The target was a glutathione S-transferase from Sphingomonadales.

Target sequence: MTHHLKLFHAYTACTRVTLTALEHVGAVYDDELLDMARGEHRAPEFLAVNSQGKVPSLLVDGALLTENGAILRWLDSEYPKAGLFPRTVSDIEYARQTGDLFWLSSGWHPYARAVKVPSLWTTGDIAPVRERGTQLVTGVVRQLEQRLAGQDWWYGSDWSIIDTYLWWACVNAEIGGFDLSAFGGIADWRARNEAHPSLVRALAREQAALQRKRSEYA

Starting nanobody, numbered sequentially rather than by an antibody scheme: AVQLQASGGGFVQPGGSLRLSCAASGFTDNNYADNWFRQAPGKEREFVSEILPVGTFPYYADSVKGRFTISRDNSKNTVYLQMNSLRAEDTATYYCAKISIFGESDGNHVYWGQGTQVTVSS

Co-folded model of the target and the binder:
Amino acid sequence: MTHHLKLFHAYTACTRVTLTALEHVGAVYDDELLDMARGEHRAPEFLAVNSQGKVPSLLVDGALLTENGAILRWLDSEYPKAGLFPRTVSDIEYARQTGDLFWLSSGWHPYARAVKVPSLWTTGDIAPVRERGTQLVTGVVRQLEQRLAGQDWWYGSDWSIIDTYLWWACVNAEIGGFDLSAFGGIADWRARNEAHPSLVRALAREQAALQRKRSEYA
Amino acid sequence: AVQLQASGGGFVQPGGSLRLSCAASGFTDNNYADNWFRQAPGKEREFVSEILPVGTFPYYADSVKGRFTISRDNSKNTVYLQMNSLRAEDTATYYCAKISIFGESDGNHVYWGQGTQVTVSS
Repeated sequence: MTHHLKLFHAYTACTRVTLTALEHVGAVYDDELLDMARGEHRAPEFLAVNSQGKVPSLLVDGALLTENGAILRWLDSEYPKAGLFPRTVSDIEYARQTGDLFWLSSGWHPYARAVKVPSLWTTGDIAPVRERGTQLVTGVVRQLEQRLAGQDWWYGSDWSIIDTYLWWACVNAEIGGFDLSAFGGIADWRARNEAHPSLVRALAREQAALQRKRSEYA
Repeated sequence: AVQLQASGGGFVQPGGSLRLSCAASGFTDNNYADNWFRQAPGKEREFVSEILPVGTFPYYADSVKGRFTISRDNSKNTVYLQMNSLRAEDTATYYCAKISIFGESDGNHVYWGQGTQVTVSS
């Protein structure tokens, strides 16, 4: 049974991971880019889709599915041959993969926010918040660097969607001013991600949606 | 008080070059993309170029791709638009803007600079 899929996404958001997964599994889907700067995520039309006003929002035959971790696991179960996650996983390895998804949303994301938008975390001096955010991002990027020592990808010799999610998290911090060039152990892995066909198609899809949205400003 | 100051416009012959500048002050967060827009008389404002915070990931409208280059000097908090191979259809008032890339900013979603005029005529 083929599902009717529609993804709501935003420029540079974690929906880049969602787009990559959809491209990788070969899903047929519609997409709609929300202009966050114009407040489209808060407009009545989108709040009727997702009352929290957040992306990713994936409609599966009209039913809403949110959170990248949940969406990625659902896509993996629906397209098991596409290999979004490693196929031969014990119960503990499955749990560890799920833990990595939570680590990205609960660790990387708030740490990068302290670098990018320290004023959301304090009404006082922002410099200590940004400094602490930089320390926390440094810690998680060092863990990535250590994991990649001696192997091409996070889980070993084969790519998984976790590598795309980690890539996005790194680039998200870099957009906020974090210096990734100081971590030479991730450079080859970053280049491998950026050359990966599924990510290339996902970024092209995002750019096409962005161009259409910007032409509507006229 | 945030401010954006656009400058560098002028008169130029077709095929010529200009460099626009947009100096920013009063911004404390790295959650704004730097943008250039333009508006010709009697036409709607149109997107020209964008660069993400700290000078990453430049992006261009198709009409200017390959001719215009956006860049940023982080030490001066200034964004530039290098316009080469200018054409008559590039004649417009050019505006810089800072546009939030996250919905979580505690400031305005968009800040606009004053326009600077570019006229391409033989």

All structures and binding outcomes described here were computed, and none was measured.

## Round 1: E50S and D106I

In the binder, E50 of CDR2 formed a salt bridge with target R214, while D106 of CDR3 had no consistent partner. The predicted change in binding for E50S with D106I was a large decrease, and the starting design remained the parent. The variant could not be placed reliably. Loss of the salt bridge was the likelier cause, although D106I was never tested alone.

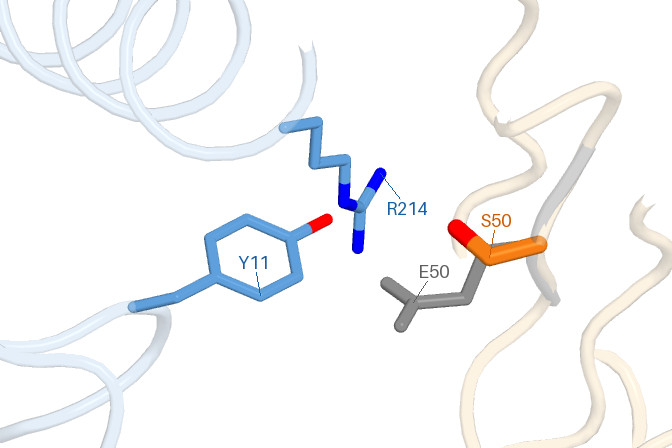
E50S overlaid on the parent's pose, with the old side chain gray, the new one orange, and target Y11 and R214 blue. Here and below, any dashes link polar atoms that lie close in one sampled model; some don't hold up in repeat predictions, and the text doesn't count them.

## Round 2: N35Q and Y59S

Binder N35 in CDR1 grazed target R214, and Y59 in CDR2 lay against target Q207, L210 and Q211, hydrogen-bonding to the last. Given N35Q and Y59S, binding was expected to diminish, and both were dropped. No dependable pose emerged. Serine may have been too short to reach the target helix, or glutamine too bulky beside it.

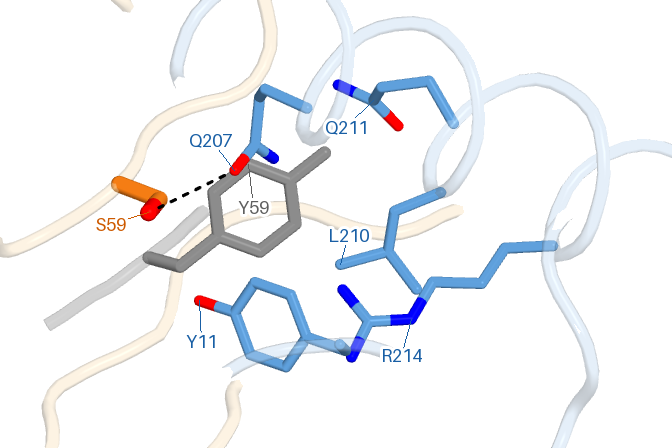
Y59S near target Q207, L210 and Q211.

## Round 3: N30F

The binder's N30, in CDR1, hydrogen-bonded to the target backbone at K116 and G176. N30F was predicted to destabilize binding and was not kept. Its placement was uncertain, but a rigid ring may have fitted poorly so close to the target's main chain.

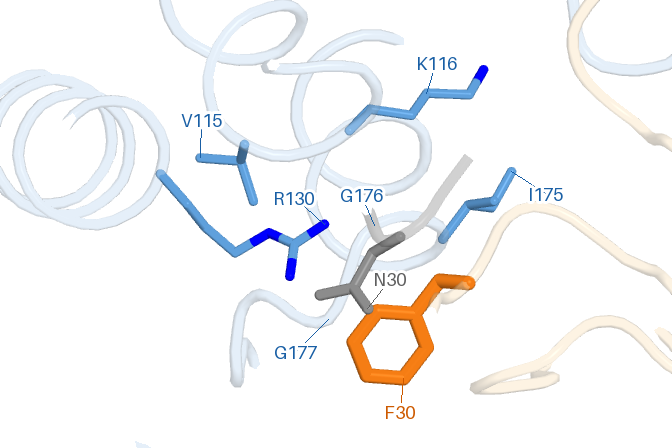
N30F near target K116, I175 and G176.

## Round 4: E104Y

In CDR3, E104 touched target L120 and formed a salt bridge with target R113. The E104Y form was predicted to grip less tightly, so the parent stood. No trustworthy contacts could be assigned, though removing a negative charge beside an arginine was a plausible cost.

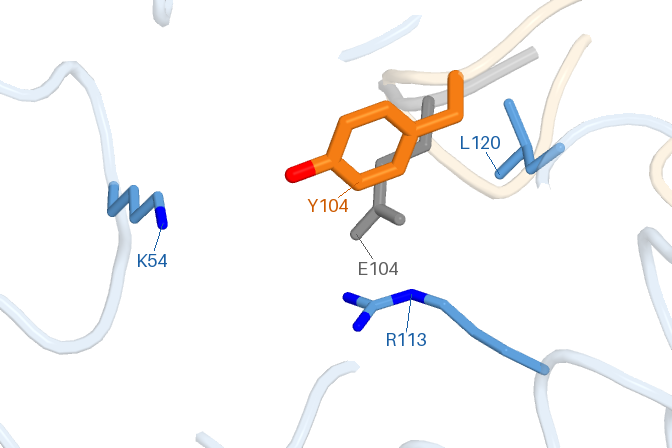
E104Y overlaid on the parent's pose, with target K54, R113 and L120.

## Round 5: H109P

Binder H109, also in CDR3, rested against target A37. The computed effect of H109P was a decrease in binding, and it was discarded. The binding mode was unresolved. Proline restricts the backbone and lacks an amide hydrogen, so it may have distorted the loop.

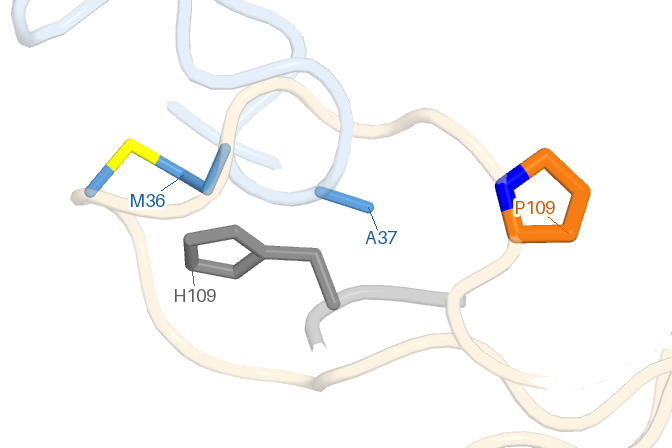
H109P overlaid on the parent's pose, with target M36 and A37.

## Round 6: E50M

E50M replaced the binder glutamate paired with target R214 by an uncharged side chain of similar length. Given this edit, weaker binding was expected, and glutamate was retained. Although no reliable pose resulted, this round and the first together suggested that the position needed charge as well as reach.

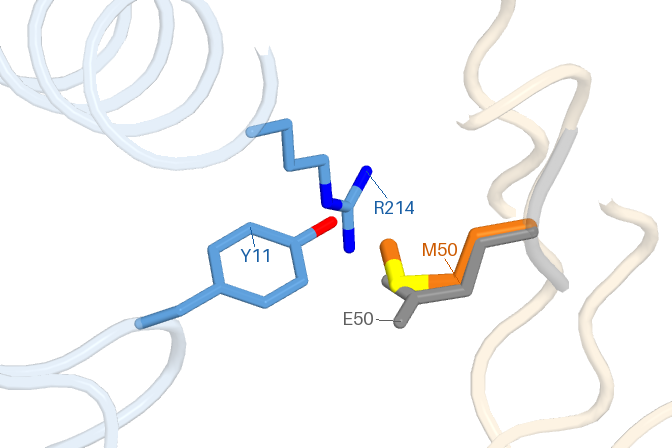
E50M overlaid on the parent's pose, with target Y11 and R214.

## Round 7: F102W

F102 in CDR3 leaned on target K116. F102W was predicted to stabilize binding, and the variant became the parent. Tryptophan reached target V117 and I175 as well as K116, probably burying more nonpolar surface with its larger ring. Elsewhere, binder E50 gained contact with target Y11, while CDR1 lost hydrogen bonds to target R130 and S119.

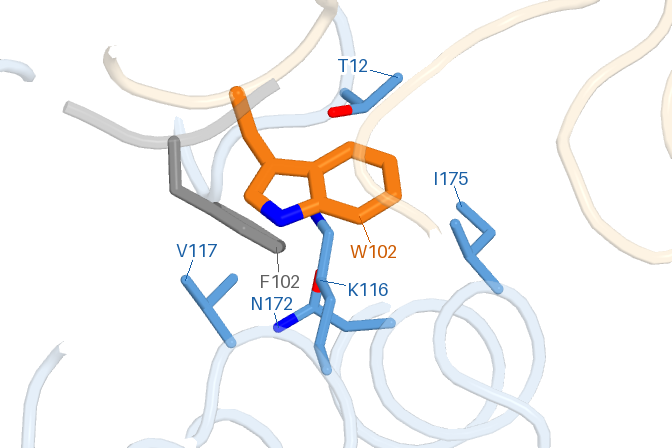
F102W with target K116, V117 and I175.

## Round 8: N30L

In the new parent, binder N30 only brushed target I175 and G176. The N30L form was predicted to hold about as tightly and was not adopted. The pose shifted, but leucine likewise only skimmed those residues and target G177, apparently burying too little to matter.

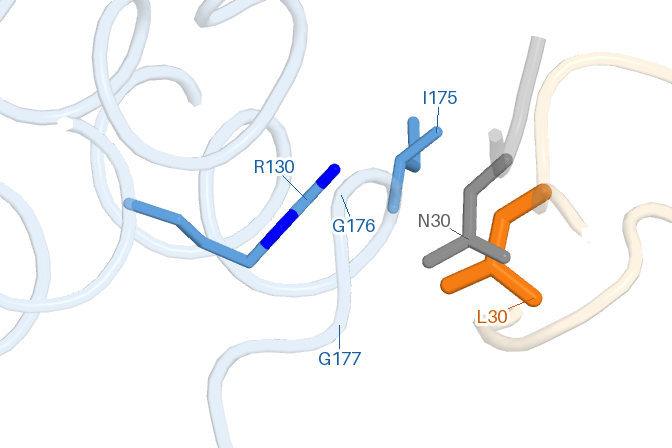
N30L near target I175, G176 and G177.

## Round 9: E104W

Binder E104 now formed its salt bridge with target R42. For E104W, the predicted change was a decrease in binding, leaving the parent in place. Tryptophan lay against target V117 instead. As with tyrosine, an aromatic ring seemed a poor exchange for a charge pair.

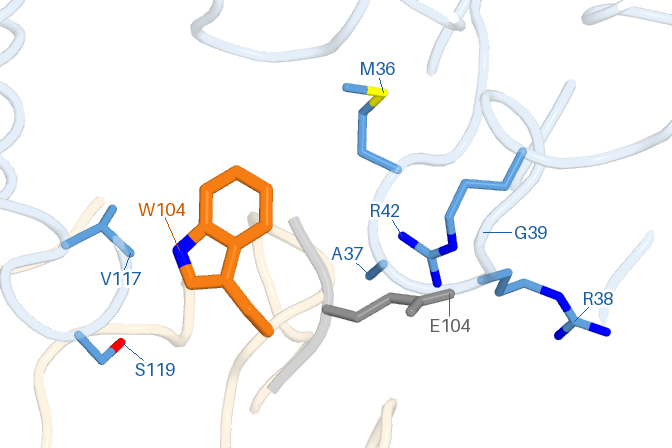
E104W with target R42, V117 and neighboring residues.

## Round 10: I99D and E104G

In CDR3, I99 pressed against target R214 and E104 paired with target R42. Given I99D and E104G, binding was expected to fall sharply, and neither was kept. The complex could not be modelled with confidence. Aspartate might have paired with an arginine, but lost nonpolar packing, a broken salt bridge and a looser loop could each have outweighed that.

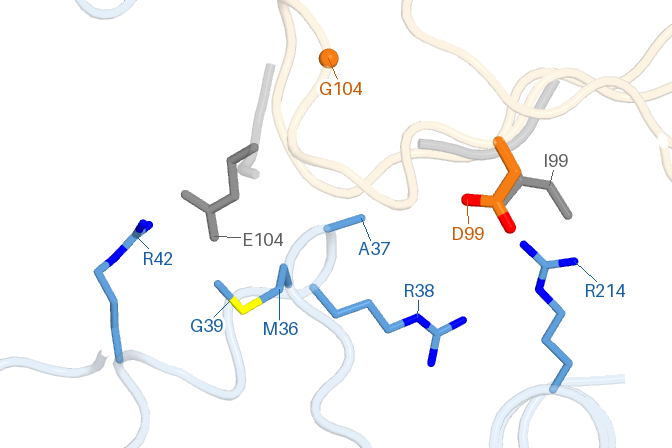
I99D and E104G overlaid on the parent's pose, with target residues including R42 and R214.

## Round 11: T56I

T56 in CDR2 contacted target E174. The computed verdict on T56I was that it stabilized binding, and it was carried forward. Isoleucine kept that contact and added target I175. Branched like threonine but larger and nonpolar, it probably covered this hydrophobic patch better.

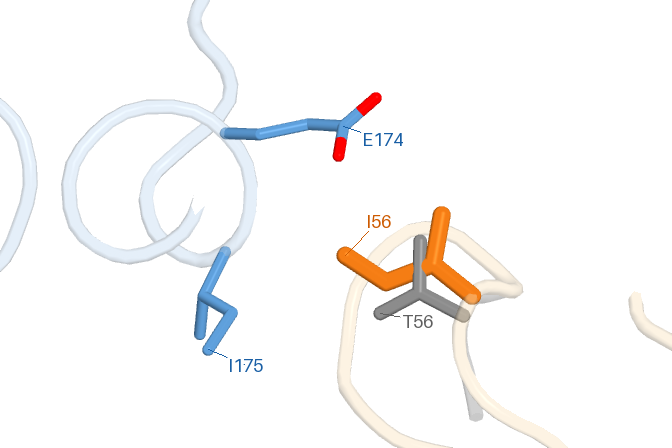
T56I with target E174 and I175.

## Round 12: N35A

By this stage, binder N35 hydrogen-bonded to target R214. The N35A form was predicted to grip more tightly and became the parent. Alanine made no lasting contact, but the pose shifted, bringing binder F37, F47 and S100 against target Y217, R214 and A37, respectively, at the expense of some contacts with target Y11. The smaller side chain may have let the framework aromatics settle onto the target's C-terminal helix.

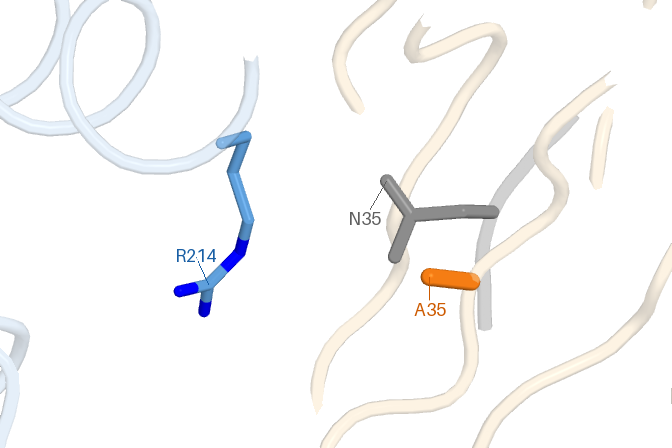
N35A with target R214.

## Round 13: Y59N and S100R

Binder Y59 lay against target Q207 and L210, and S100 in CDR3 against target A37. The predicted change for Y59N with S100R was an increase in binding, and both entered the parent. Asparagine touched target Q207 and hydrogen-bonded to Q211, while arginine kept the A37 contact. The backbone of binder Y60 also bonded to target Q211, and binder I101 regained target Y11. Better polar pairing may have helped, but neither edit could be credited alone.

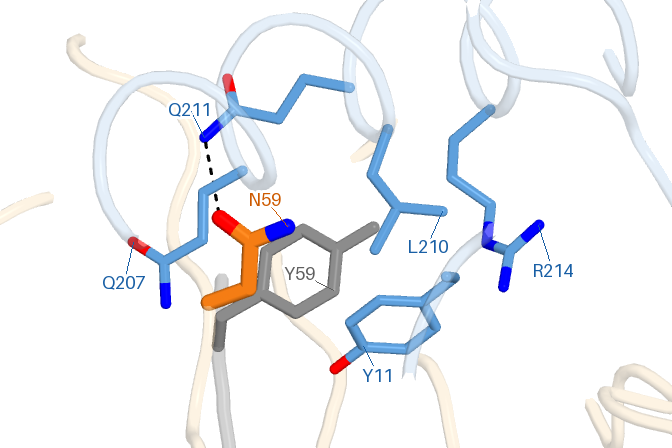
Y59N with target Q207, L210 and Q211.

## Round 14: L52F

L52 in CDR2 nestled among target Y11, T12 and I175. Given L52F, binding was expected to be greatly diminished, so leucine stayed. Phenylalanine retained only Y11, and binder F57 lost target V171, suggesting that the site could not accommodate a broad, flat ring.

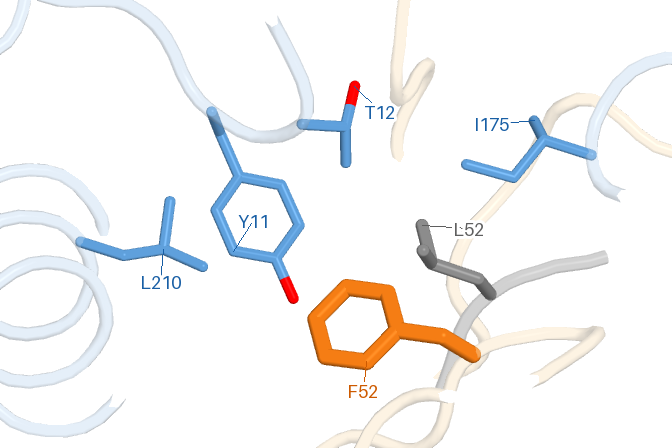
L52F with target Y11, T12 and I175.

## Round 15: W102E

Binder W102 covered target K116, V117 and I175. W102E was predicted to be about neutral for binding, and the parent was retained. Glutamate lost I175 but still touched the other two and formed salt bridges with target R113 and K116. Charge pairing apparently compensated for the lost packing.

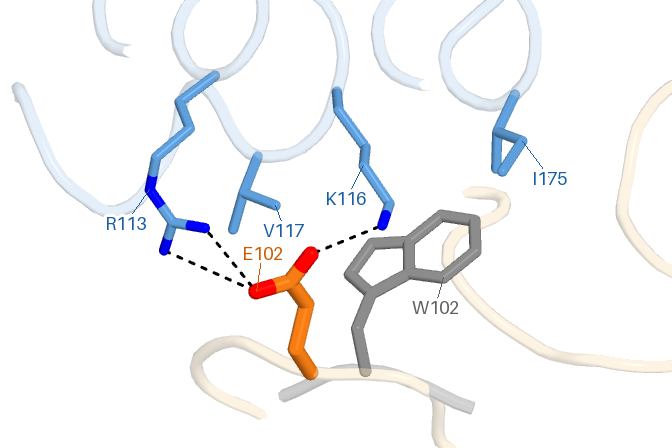
W102E with target R113, K116, V117 and I175.

## Round 16: P53K

P53 in CDR2 had no persistent target contact in this parent. The P53K form was predicted to grip about as tightly and was not taken up. Lysine found no partner either, which probably explained the tolerance, although nearby binder F57 exchanged some contacts.

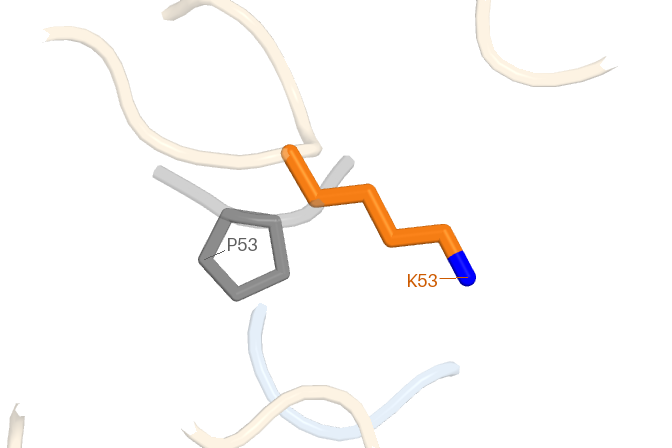
P53K, with no target residue near enough to be drawn.

## The resulting design

The best design came from round 13 and carried N35A, T56I, Y59N, S100R and F102W. It was predicted to bind far better than the start, with a confidently modelled interface.

Final sequence: AVQLQASGGGFVQPGGSLRLSCAASGFTDNNYADAWFRQAPGKEREFVSEILPVGIFPNYADSVKGRFTISRDNSKNTVYLQMNSLRAEDTATYYCAKIRIWGESDGNHVYWGQGTQVTVSS

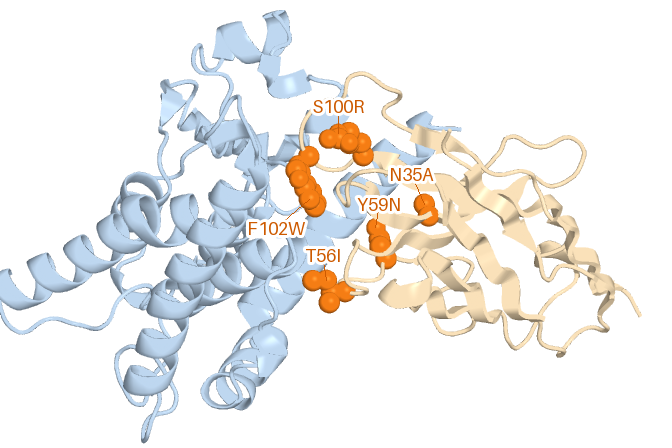
The final complex, with the target pale blue, the binder pale orange and side chains that differ from the start as orange spheres.

The predictions favored acidic side chains at binder positions 50 and 104, facing target R214 and R42. Around target I175 they favored hydrophobic residues of suitable shape: leucine at binder position 52, isoleucine at 56 and tryptophan at 102, where glutamate served about equally. Binder F37, F47 and I99 lined the target's C-terminal helix, in an arrangement that did best with a small residue at 35 and, as a pair, asparagine at 59 and arginine at 100.

The changes to avoid, on these predictions, were removal of either acidic anchor, phenylalanine at binder position 52 or 30, proline at 109, and N35Q combined with Y59S.